# Mutations in a nanobody against a DUF6963 domain-containing protein

The target was a DUF6963 domain-containing protein from Alphaproteobacteria.

Target sequence: MTIGIAAFGAEAGRAVWSAWAEAERFGKGDLHGFAVFYALAPDGEPLGLECQRGGLGTIRAQWSTRPDLAWMMASPLAAVITSGPDRPEPLSQFLLASRKGLVTGHRLPNRAGVSGLPVNVEALALIEAGIDPATAVQRVMDANPRVDAGLIAVTAGDIALADSERVRERDDRGEALILAPDRRYGLALLHNSIEPVKGLAEAAARQGAAVLAGHES

Starting nanobody (VHH), numbered sequentially: QVQLQESGGGLVQAGGSLRLSCAASGSDFDFYIMGWYRQAPGKEREFVAGIARNGNTIYADSVKGRFTISRDNAKNTVYLQMNSLKPEDTAVYYCAVMVRRRGRGGHGPYGYSYYWGQGTQVTVSS

Predicted structure:
């Protein structure tokens, strides 16, 4: 039971936050637990907040004392991964960040592929080498058809998602991909084991897309 | 190790202006993000404005167009110019800084420290 969300564009941090909030409100399942929320600072360095329990609410409670949260909300590049159960630390193994991009996902994006490296590490390495998000996530997932993971990669101006063959076989997953025709913004979401299977990704993505398009929610 | 000295608060009539200053000091630190928060009686502390070392700024919606944040990197000083003040701007204003140790490269969420000033009162009368 995992939700991954990523976005690029004006206020992408707030867009991810809005989609995340809708998923926690609308979704039924084991939620409100661990979360990793990362965004790029103005100089391109990652900023992040994490919690093992309480989900968005625990992160929100730090709003008045964390000056970086305002910067994360205003960031043009952001992502989250979240679910209900506790996860092994460090929690950052589930959402990877660099100056060039972020890799999040659902299921076990930290799961080792056939190379012995975690599949999210492999995808980020391709991003850092200049490969576009779609090629990066598709190549990694094609090479690892039985890995229990789906990935989302986001860079300035681009975003993509891909599930492994194993994850595509599930009947309890959902996805959304929104990319503006002029490519000024994009948002992607993957989820599993959270009801409703139909409609959750679209409802959450709609909230995030409204922020990216300049409509206040 | 990090010290913040705030100044510039006071009483002002609605429609008036004030300029807040916050000088930050501390050896071995880069003052990466500097900004202002405020807290009115009985309310939570809220973000007002922030400025990064590279000059990028962000503002709370309630102050956009009225407040201007700036910084002097040589003096590690952040300023808040507050124009067209309203009674609802009445609050204690806090300088806030996010710092990292000088000479360190990229960081995850654990490479920064946060420091707060003691606050300066701004009162806007009708």
């Amino acid at each position: 039971m995992t939700i991954g969300i990523a976005a690029f564009g004006a206020e992408a941090g707030r867009a991810v936050w809005s989609a995340w909030a809708e998923a926690e409100r609308f979704g039924k399942g084991d939620l409100h637990g661990f979360a990793v929320f990362y965004a790029l600072a103005p100089d391109g360095e990652p900023l992040g907040l994490e919690c093992q329990r309480g989900g968005l609410g625990t992160i929100r409670a730090q709003w008045s004392t964390r000056p970086d949260l305002a910067w994360m909300m205003a960031s043009p590049l952001a992502a989250v991964i979240t679910s209900g159960p506790d996860r092994p630390e460090p929690l950052s193994q589930f959402l990877l960040a660099s100056r060039k991009g972020l890799v999040t996902g659902h299921r076990l994006p930290n799961r080792a592929g056939v190379s012995g490296l975690p599949v999210n590490v492999e995808a980020l390495a391709l991003i850092e080498a200049g490969i576009d998000p779609a090629t990066a996530v598709q190549r990694v997932m094609d090479a690892n058809p039985r890995v229990d993971a789906g990935l989302i990669a986001v860079t300035a101006g681009d975003i993509a998602l891909a599930d492994s063959e194993r994850v595509r076989e599930r009947d309890d997953r959902g996805e959304a991909l929104i990319l503006a025709p002029d490519r000024r913004y994009g948002l992607a979401l993957l989820h599993n084991s959270i009801e409703p299977v139909k409609g959750l990704a679209e409802a959450a993505a709609r909230q995030g897309a409204a922020v990216l398009a300049g409509h206040e929610s | 190790q990090v010290q913040l000295q705030e100044s510039g608060g006071g009483l002002v009539q609605a429609g008036g202006s004030l300029r807040l200053s916050c000088a930050a000091s501390g050896s071995d630190f880069d003052f990466y993000i500097m900004g202002w928060y405020r807290q009115a009686p009985g309310k939570e502390r809220e973000f007002v404005a922030g400025i990064a070392r590279n000059g990028n700024t962000i503002y709370a919606d309630s102050v956009k167009g009225r407040f201007t944040i700036s910084r002097d990197n040589a003096k590690n000083t952040v300023y808040l110019q507050m124009n067209s003040l309203k009674p609802e701007d009445t609050a204690v204003y806090y300088c806030a800084v996010m710092v990292r140790r000088r000479g360190r490269g990229g960081h995850g969420p654990y490479g920064y420290s946060y420091y707060w000033g003691q606050g300066t009162q701004v009162t806007v009368s009708s």

All structures and binding changes described here are computational predictions, not measurements.

## G50I+Y114T

The G50I+Y114T variant showed poorer predicted binding than the starting design, which remained the baseline. Gly50 in CDR2 had grazed target Trp71, while Tyr114 in CDR3 had lain against target Arg66, Pro67 and Asp68, hydrogen bonding to both charged residues. Threonine may be too short to do likewise, but the variant could not be placed reliably.

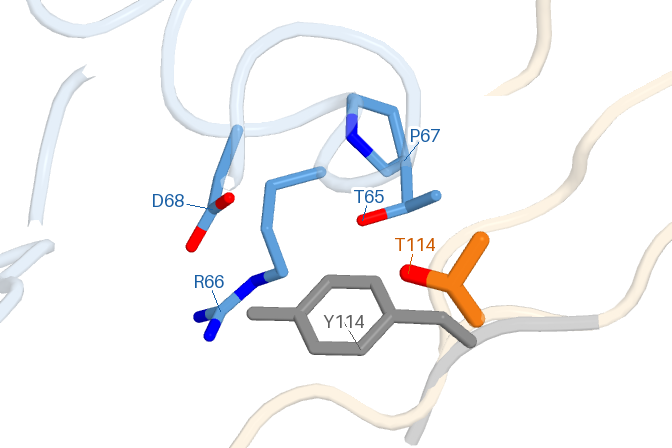
Y114T superimposed on the baseline pose near target Thr65 to Asp68, with the old side chain gray, the new one orange and target residues blue. Only one of the repeated predictions is pictured each time, with dashes for its possible hydrogen bonds; the text counts only contacts that most of the models share.

## I33V+G50K

I33V+G50K reduced predicted target engagement. Ile33 in CDR1 had rested on target Trp71, which binder Gly50 also bordered. Trimming the isoleucine or adding a long, charged neighbor could disturb this hydrophobic contact, although no dependable pose emerged to show how.

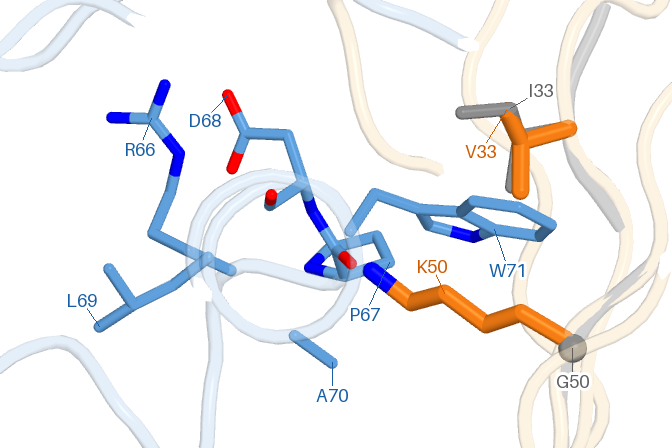
I33V+G50K superimposed on the baseline pose near target Arg66 to Trp71.

## N56S+G108R

N56S+G108R gave a tighter predicted binder and became the baseline. In CDR2, Ser56 settled against target Pro42 and Trp71, which asparagine had only skimmed, suggesting that the smaller residue fitted better. In CDR3, Gly108 had brushed target Pro46, and Arg108 found no stable partner. Binder Ala96 also gained contact with target Pro67. Neither mutation could be credited alone.

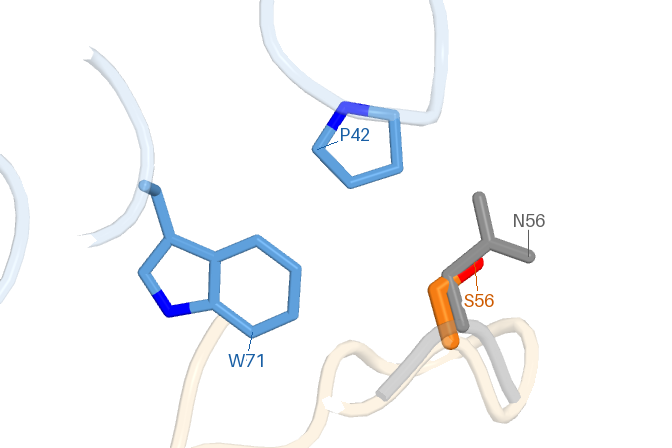
N56S beside target Pro42 and Trp71.

## A52Y+A96I

The A52Y+A96I variant showed much poorer predicted binding and was dropped. Ala52 in CDR2 had sat against target Pro42 and Trp71, and Ala96 in CDR3 against target Pro67. Either larger side chain might have crowded the interface, but the complex was too uncertain to tell.

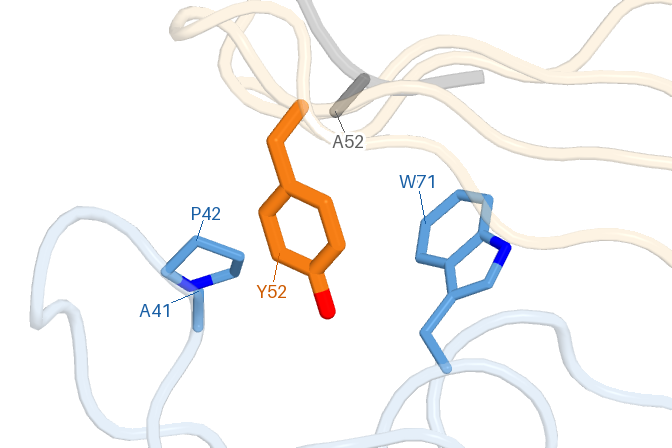
A52Y near target Ala41, Pro42 and Trp71.

## G106R+H107Y

G106R+H107Y improved predicted engagement, and both CDR3 mutations were kept. Binder His107 had scarcely reached target Pro46 and Ala97, whereas Tyr107 lay against target Pro90, Ser92, Gln93 and Leu96, a patch plausibly suited to a larger ring with a polar tip. Binder Arg106 made no lasting contact, though its contribution was not isolated.

Nearby, binder Arg108 now formed a salt bridge with target Glu50. It also packed against and hydrogen bonded to target Tyr38, which binder Pro109 released.

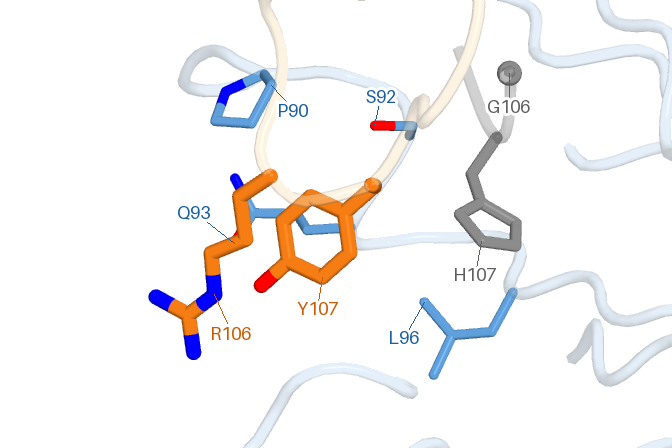
G106R+H107Y near target Pro90, Ser92, Gln93 and Leu96, with the previous binder superimposed on the new pose.

## R108Q

R108Q gave a looser predicted binder, so arginine stayed. The shorter, neutral glutamine lost the salt bridge to target Glu50 and the hydrogen bond to target Tyr38. Binder Tyr107 also withdrew from target Ser92 and Gln93, suggesting that arginine had helped position the loop. A new hydrogen bond from framework Tyr37 to the target Pro67 backbone apparently did not compensate.

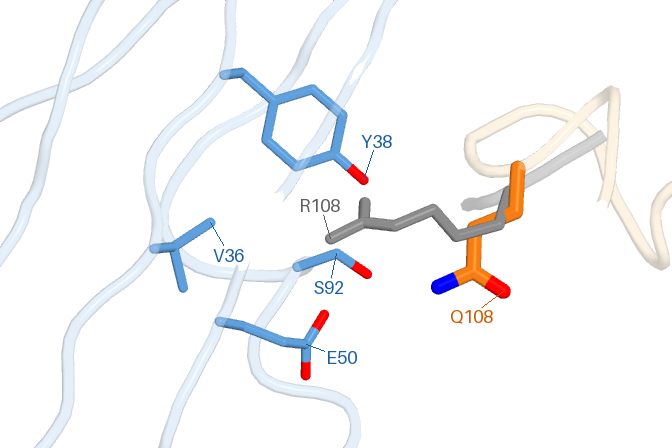
R108Q among target Val36, Tyr38, Glu50 and Ser92.

## S56M+Y114V

The S56M+Y114V variant showed much poorer predicted binding and was discarded. Binder Met56 reached target Trp71 as well as Pro42, serine's only packing partner in this baseline. Binder Val114 still touched target Arg66 and Pro67 but, lacking tyrosine's hydroxyl and reach, lost the hydrogen bonds to target Arg66 and Asp68. Binder Arg108 also lost its hydrogen bond and salt bridge. These polar losses may have outweighed the added packing.

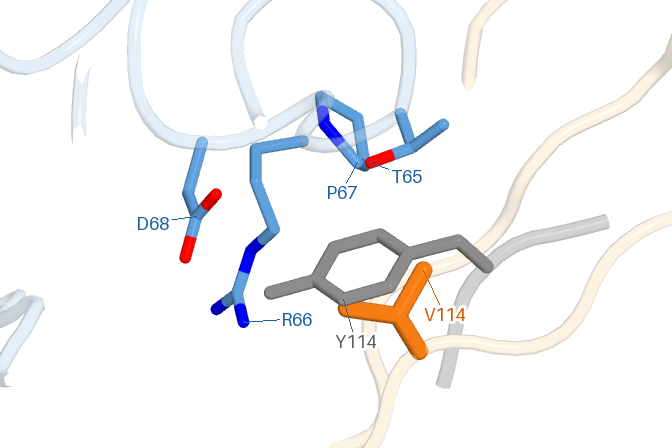
Y114V beside target Thr65 to Asp68.

## S56P

Predicted engagement fell with S56P, and serine was retained. Binder Pro56 contacted both target Pro42 and Trp71, and binder Met98 gained target Leu47, but binder Tyr107 lost target Pro90 and Ser92. Proline's restricted backbone may have altered how the loops were seated, since the local contacts did not explain the decline.

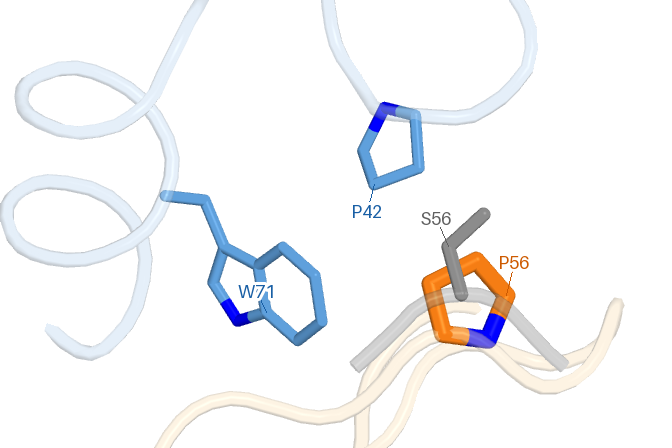
S56P beside target Pro42 and Trp71.

## Y32T+R108G

Y32T+R108G produced a far looser predicted binder and was not kept. Tyr32 in CDR1 had covered target Ala41 and Asp43 and hydrogen bonded to the latter, which threonine hardly reached. Binder Gly108 gave up arginine's bonds to target Tyr38 and Glu50. The pose shifted, with binder Tyr110 taking up target Glu50 and binder Tyr107 losing part of its patch. Both truncations probably removed useful anchors.

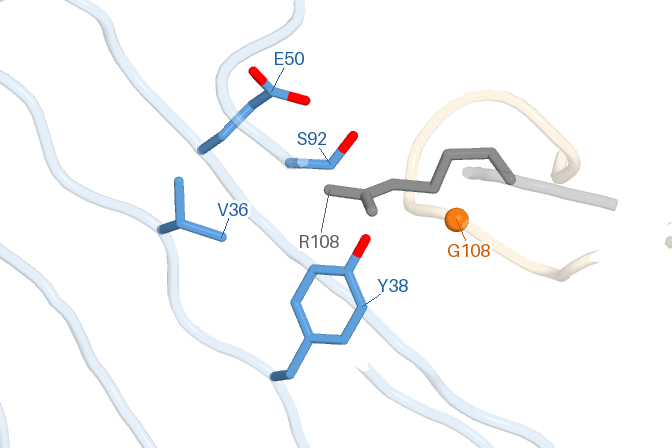
R108G among target Val36, Tyr38, Glu50 and Ser92.

## A52L

The A52L variant showed much better predicted binding and became the baseline. Binder Ala52 had by now packed only against target Trp71, whereas leucine spanned target Pro42 and Trp71, probably filling hydrophobic space between their rings.

Binder Tyr32 and Ile33 gained contacts with target Glu45 and Asp68, respectively, and binder Arg100 formed a salt bridge with that glutamate. The gain came despite lost hydrogen bonds from binder Arg108 to target Tyr38 and from binder Tyr114 to target Asp68.

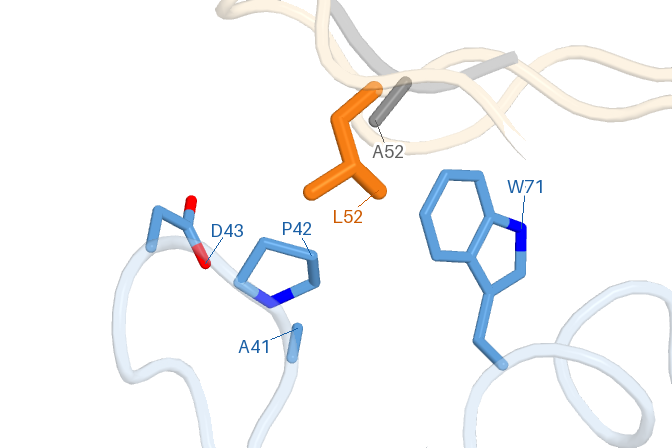
A52L among target Ala41, Pro42, Asp43 and Trp71.

## N54S+I58R

Predicted engagement with N54S+I58R was comparable to the baseline, which stood. In CDR2, Asn54 had only brushed target Asp43, so serine had little to lose. Binder Arg58 traded isoleucine's contact with target Ala70 for Ala74 while staying on target Trp71. Binder Ser56 lost target Pro42.

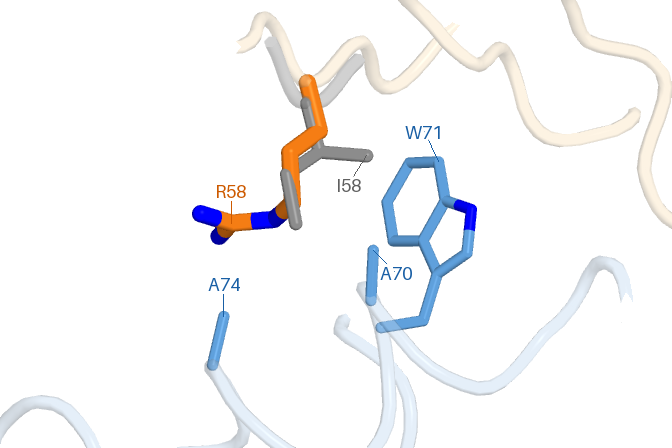
I58R from the double variant beside target Ala70, Trp71 and Ala74.

## R100Y+Y114Q

R100Y+Y114Q gave a far looser predicted binder and was rejected. The salt bridge from binder Arg100 to target Glu45 disappeared, as did the hold of binder Tyr114 on target Arg66 and Pro67. The nanobody docked differently, with its Tyr100 at target Pro90 and its Gln114 bonded to the backbone of target Ala97 and Ala125. One or both original CDR3 residues likely helped set the orientation.

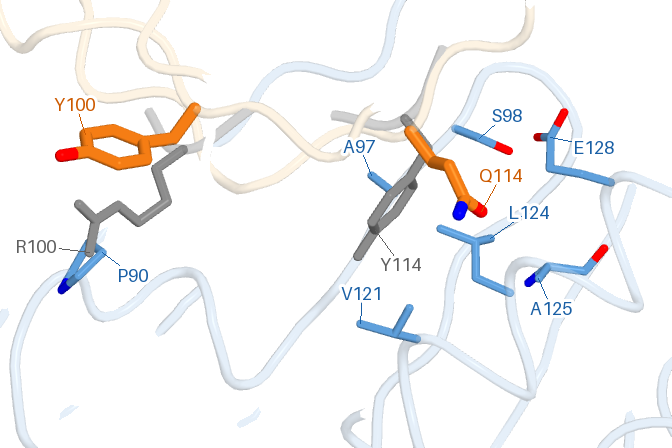
R100Y+Y114Q near target Pro90, Ala97 and Ala125, with the previous binder superimposed on the new pose.

## I58R

The I58R variant showed essentially unchanged predicted binding and was not adopted. Binder Arg58 again lay against target Trp71 and Ala74 rather than Ala70 and Trp71. Its aliphatic stem presumably stood in for isoleucine on this helix, while its charge found no partner.

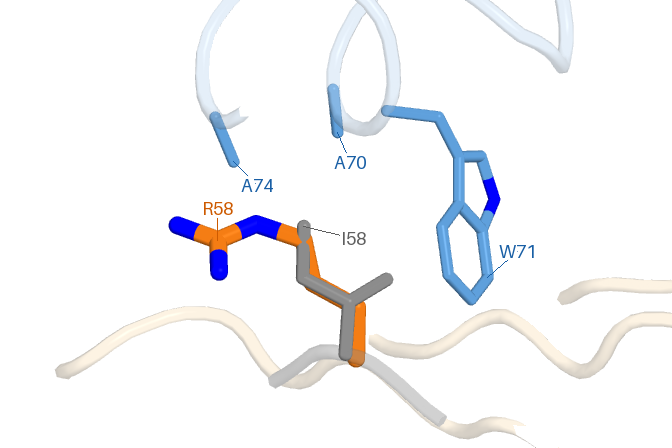
I58R alone beside target Ala70, Trp71 and Ala74.

## G50H+Y112K

G50H+Y112K sharply reduced predicted engagement, leaving the baseline in place. Binder His50 pressed against target Pro67 and Trp71 and hydrogen bonded to the proline's backbone. In CDR3, Lys112 replaced tyrosine's hydrogen bond to target Glu45 with a salt bridge and bonded to the target Pro46 backbone. These seemingly favorable contacts did not explain the result. Burying a polar ring where glycine had been may have been costly.

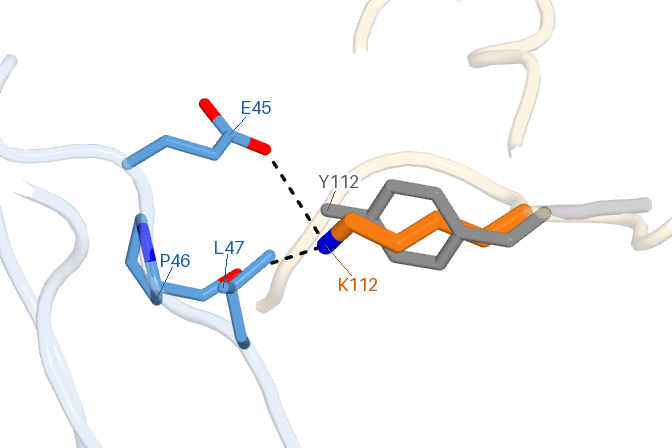
Y112K beside target Glu45, Pro46 and Leu47.

## S56F+I58F

S56F+I58F yielded a far looser predicted binder and was set aside. Binder Phe56 kept target Pro42 but lost Trp71, both of which serine touched in this baseline. Binder Phe58 stayed on target Trp71 and exchanged Ala70 for Ala74. Arginine had made that exchange harmlessly, so the bulk of one or both rigid rings seemed a likelier cause.

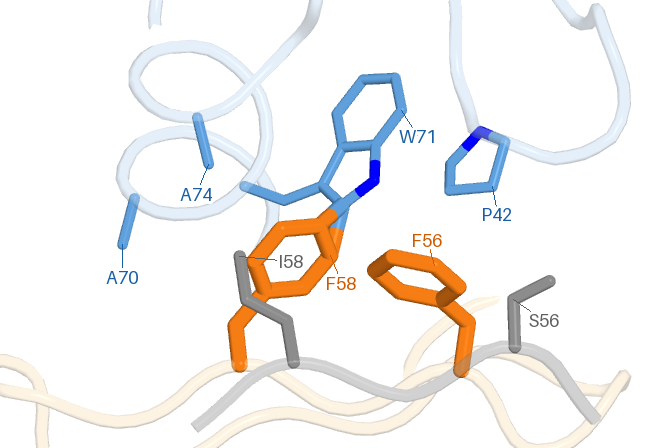
S56F+I58F around target Pro42, Ala70, Trp71 and Ala74.

## L52Y+I58M

The L52Y+I58M variant showed much poorer predicted binding and was not retained. Binder Tyr52 added target Ala41 to leucine's partners, Pro42 and Trp71, and binder Met58 preserved isoleucine's contacts. However, binder Arg100 lost its salt bridge to target Glu45. Tyrosine may have been too large here, consistent with A52Y+A96I, although it was never tested alone.

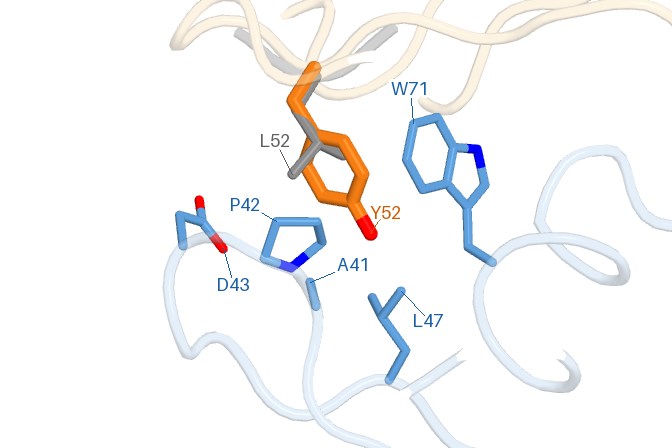
L52Y among target Ala41, Pro42, Asp43, Leu47 and Trp71.

## Final design: A52L+N56S+G106R+H107Y+G108R

The best design carried these five mutations and was predicted to bind far better than the starting nanobody, with a confidently modelled interface.

Final sequence: QVQLQESGGGLVQAGGSLRLSCAASGSDFDFYIMGWYRQAPGKEREFVAGILRNGSTIYADSVKGRFTISRDNAKNTVYLQMNSLKPEDTAVYYCAVMVRRRGRGRYRPYGYSYYWGQGTQVTVSS

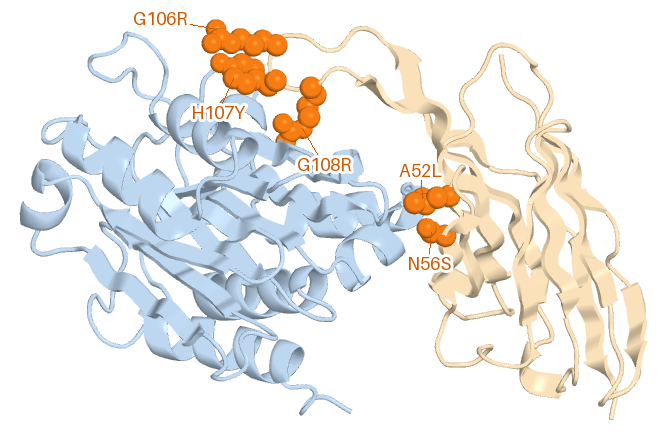
The final complex, with the target pale blue, the binder pale orange and the mutated side chains as orange spheres.

The predictions favored compact packing around target Pro42 and Trp71. On the binder, this meant a medium aliphatic leucine at 52, the clearest single gain, alongside Ile33 and a small Ser56. Position 58 accepted isoleucine or arginine.

Elsewhere, they favored binder tyrosines on partly polar surfaces: Tyr32 at target Asp43, Tyr107 at target Pro90, Gln93 and Leu96, Tyr112 at target Glu45, and Tyr114 at target Arg66 and Pro67. Long, positive side chains suited the acidic sites. Binder Arg100 paired with target Glu45, and binder Arg108 outperformed glutamine near target Glu50, although it was not among the final design's firm contacts.

The predictions disfavored binder Pro56 and Gln108 individually. On the weaker evidence of paired mutations, they also disfavored enlarging binder Gly50, placing aromatic rings at 52, 56 or 58, and replacing binder Tyr32, Arg100, Tyr112 or Tyr114. Added contacts alone did not ensure better predicted binding.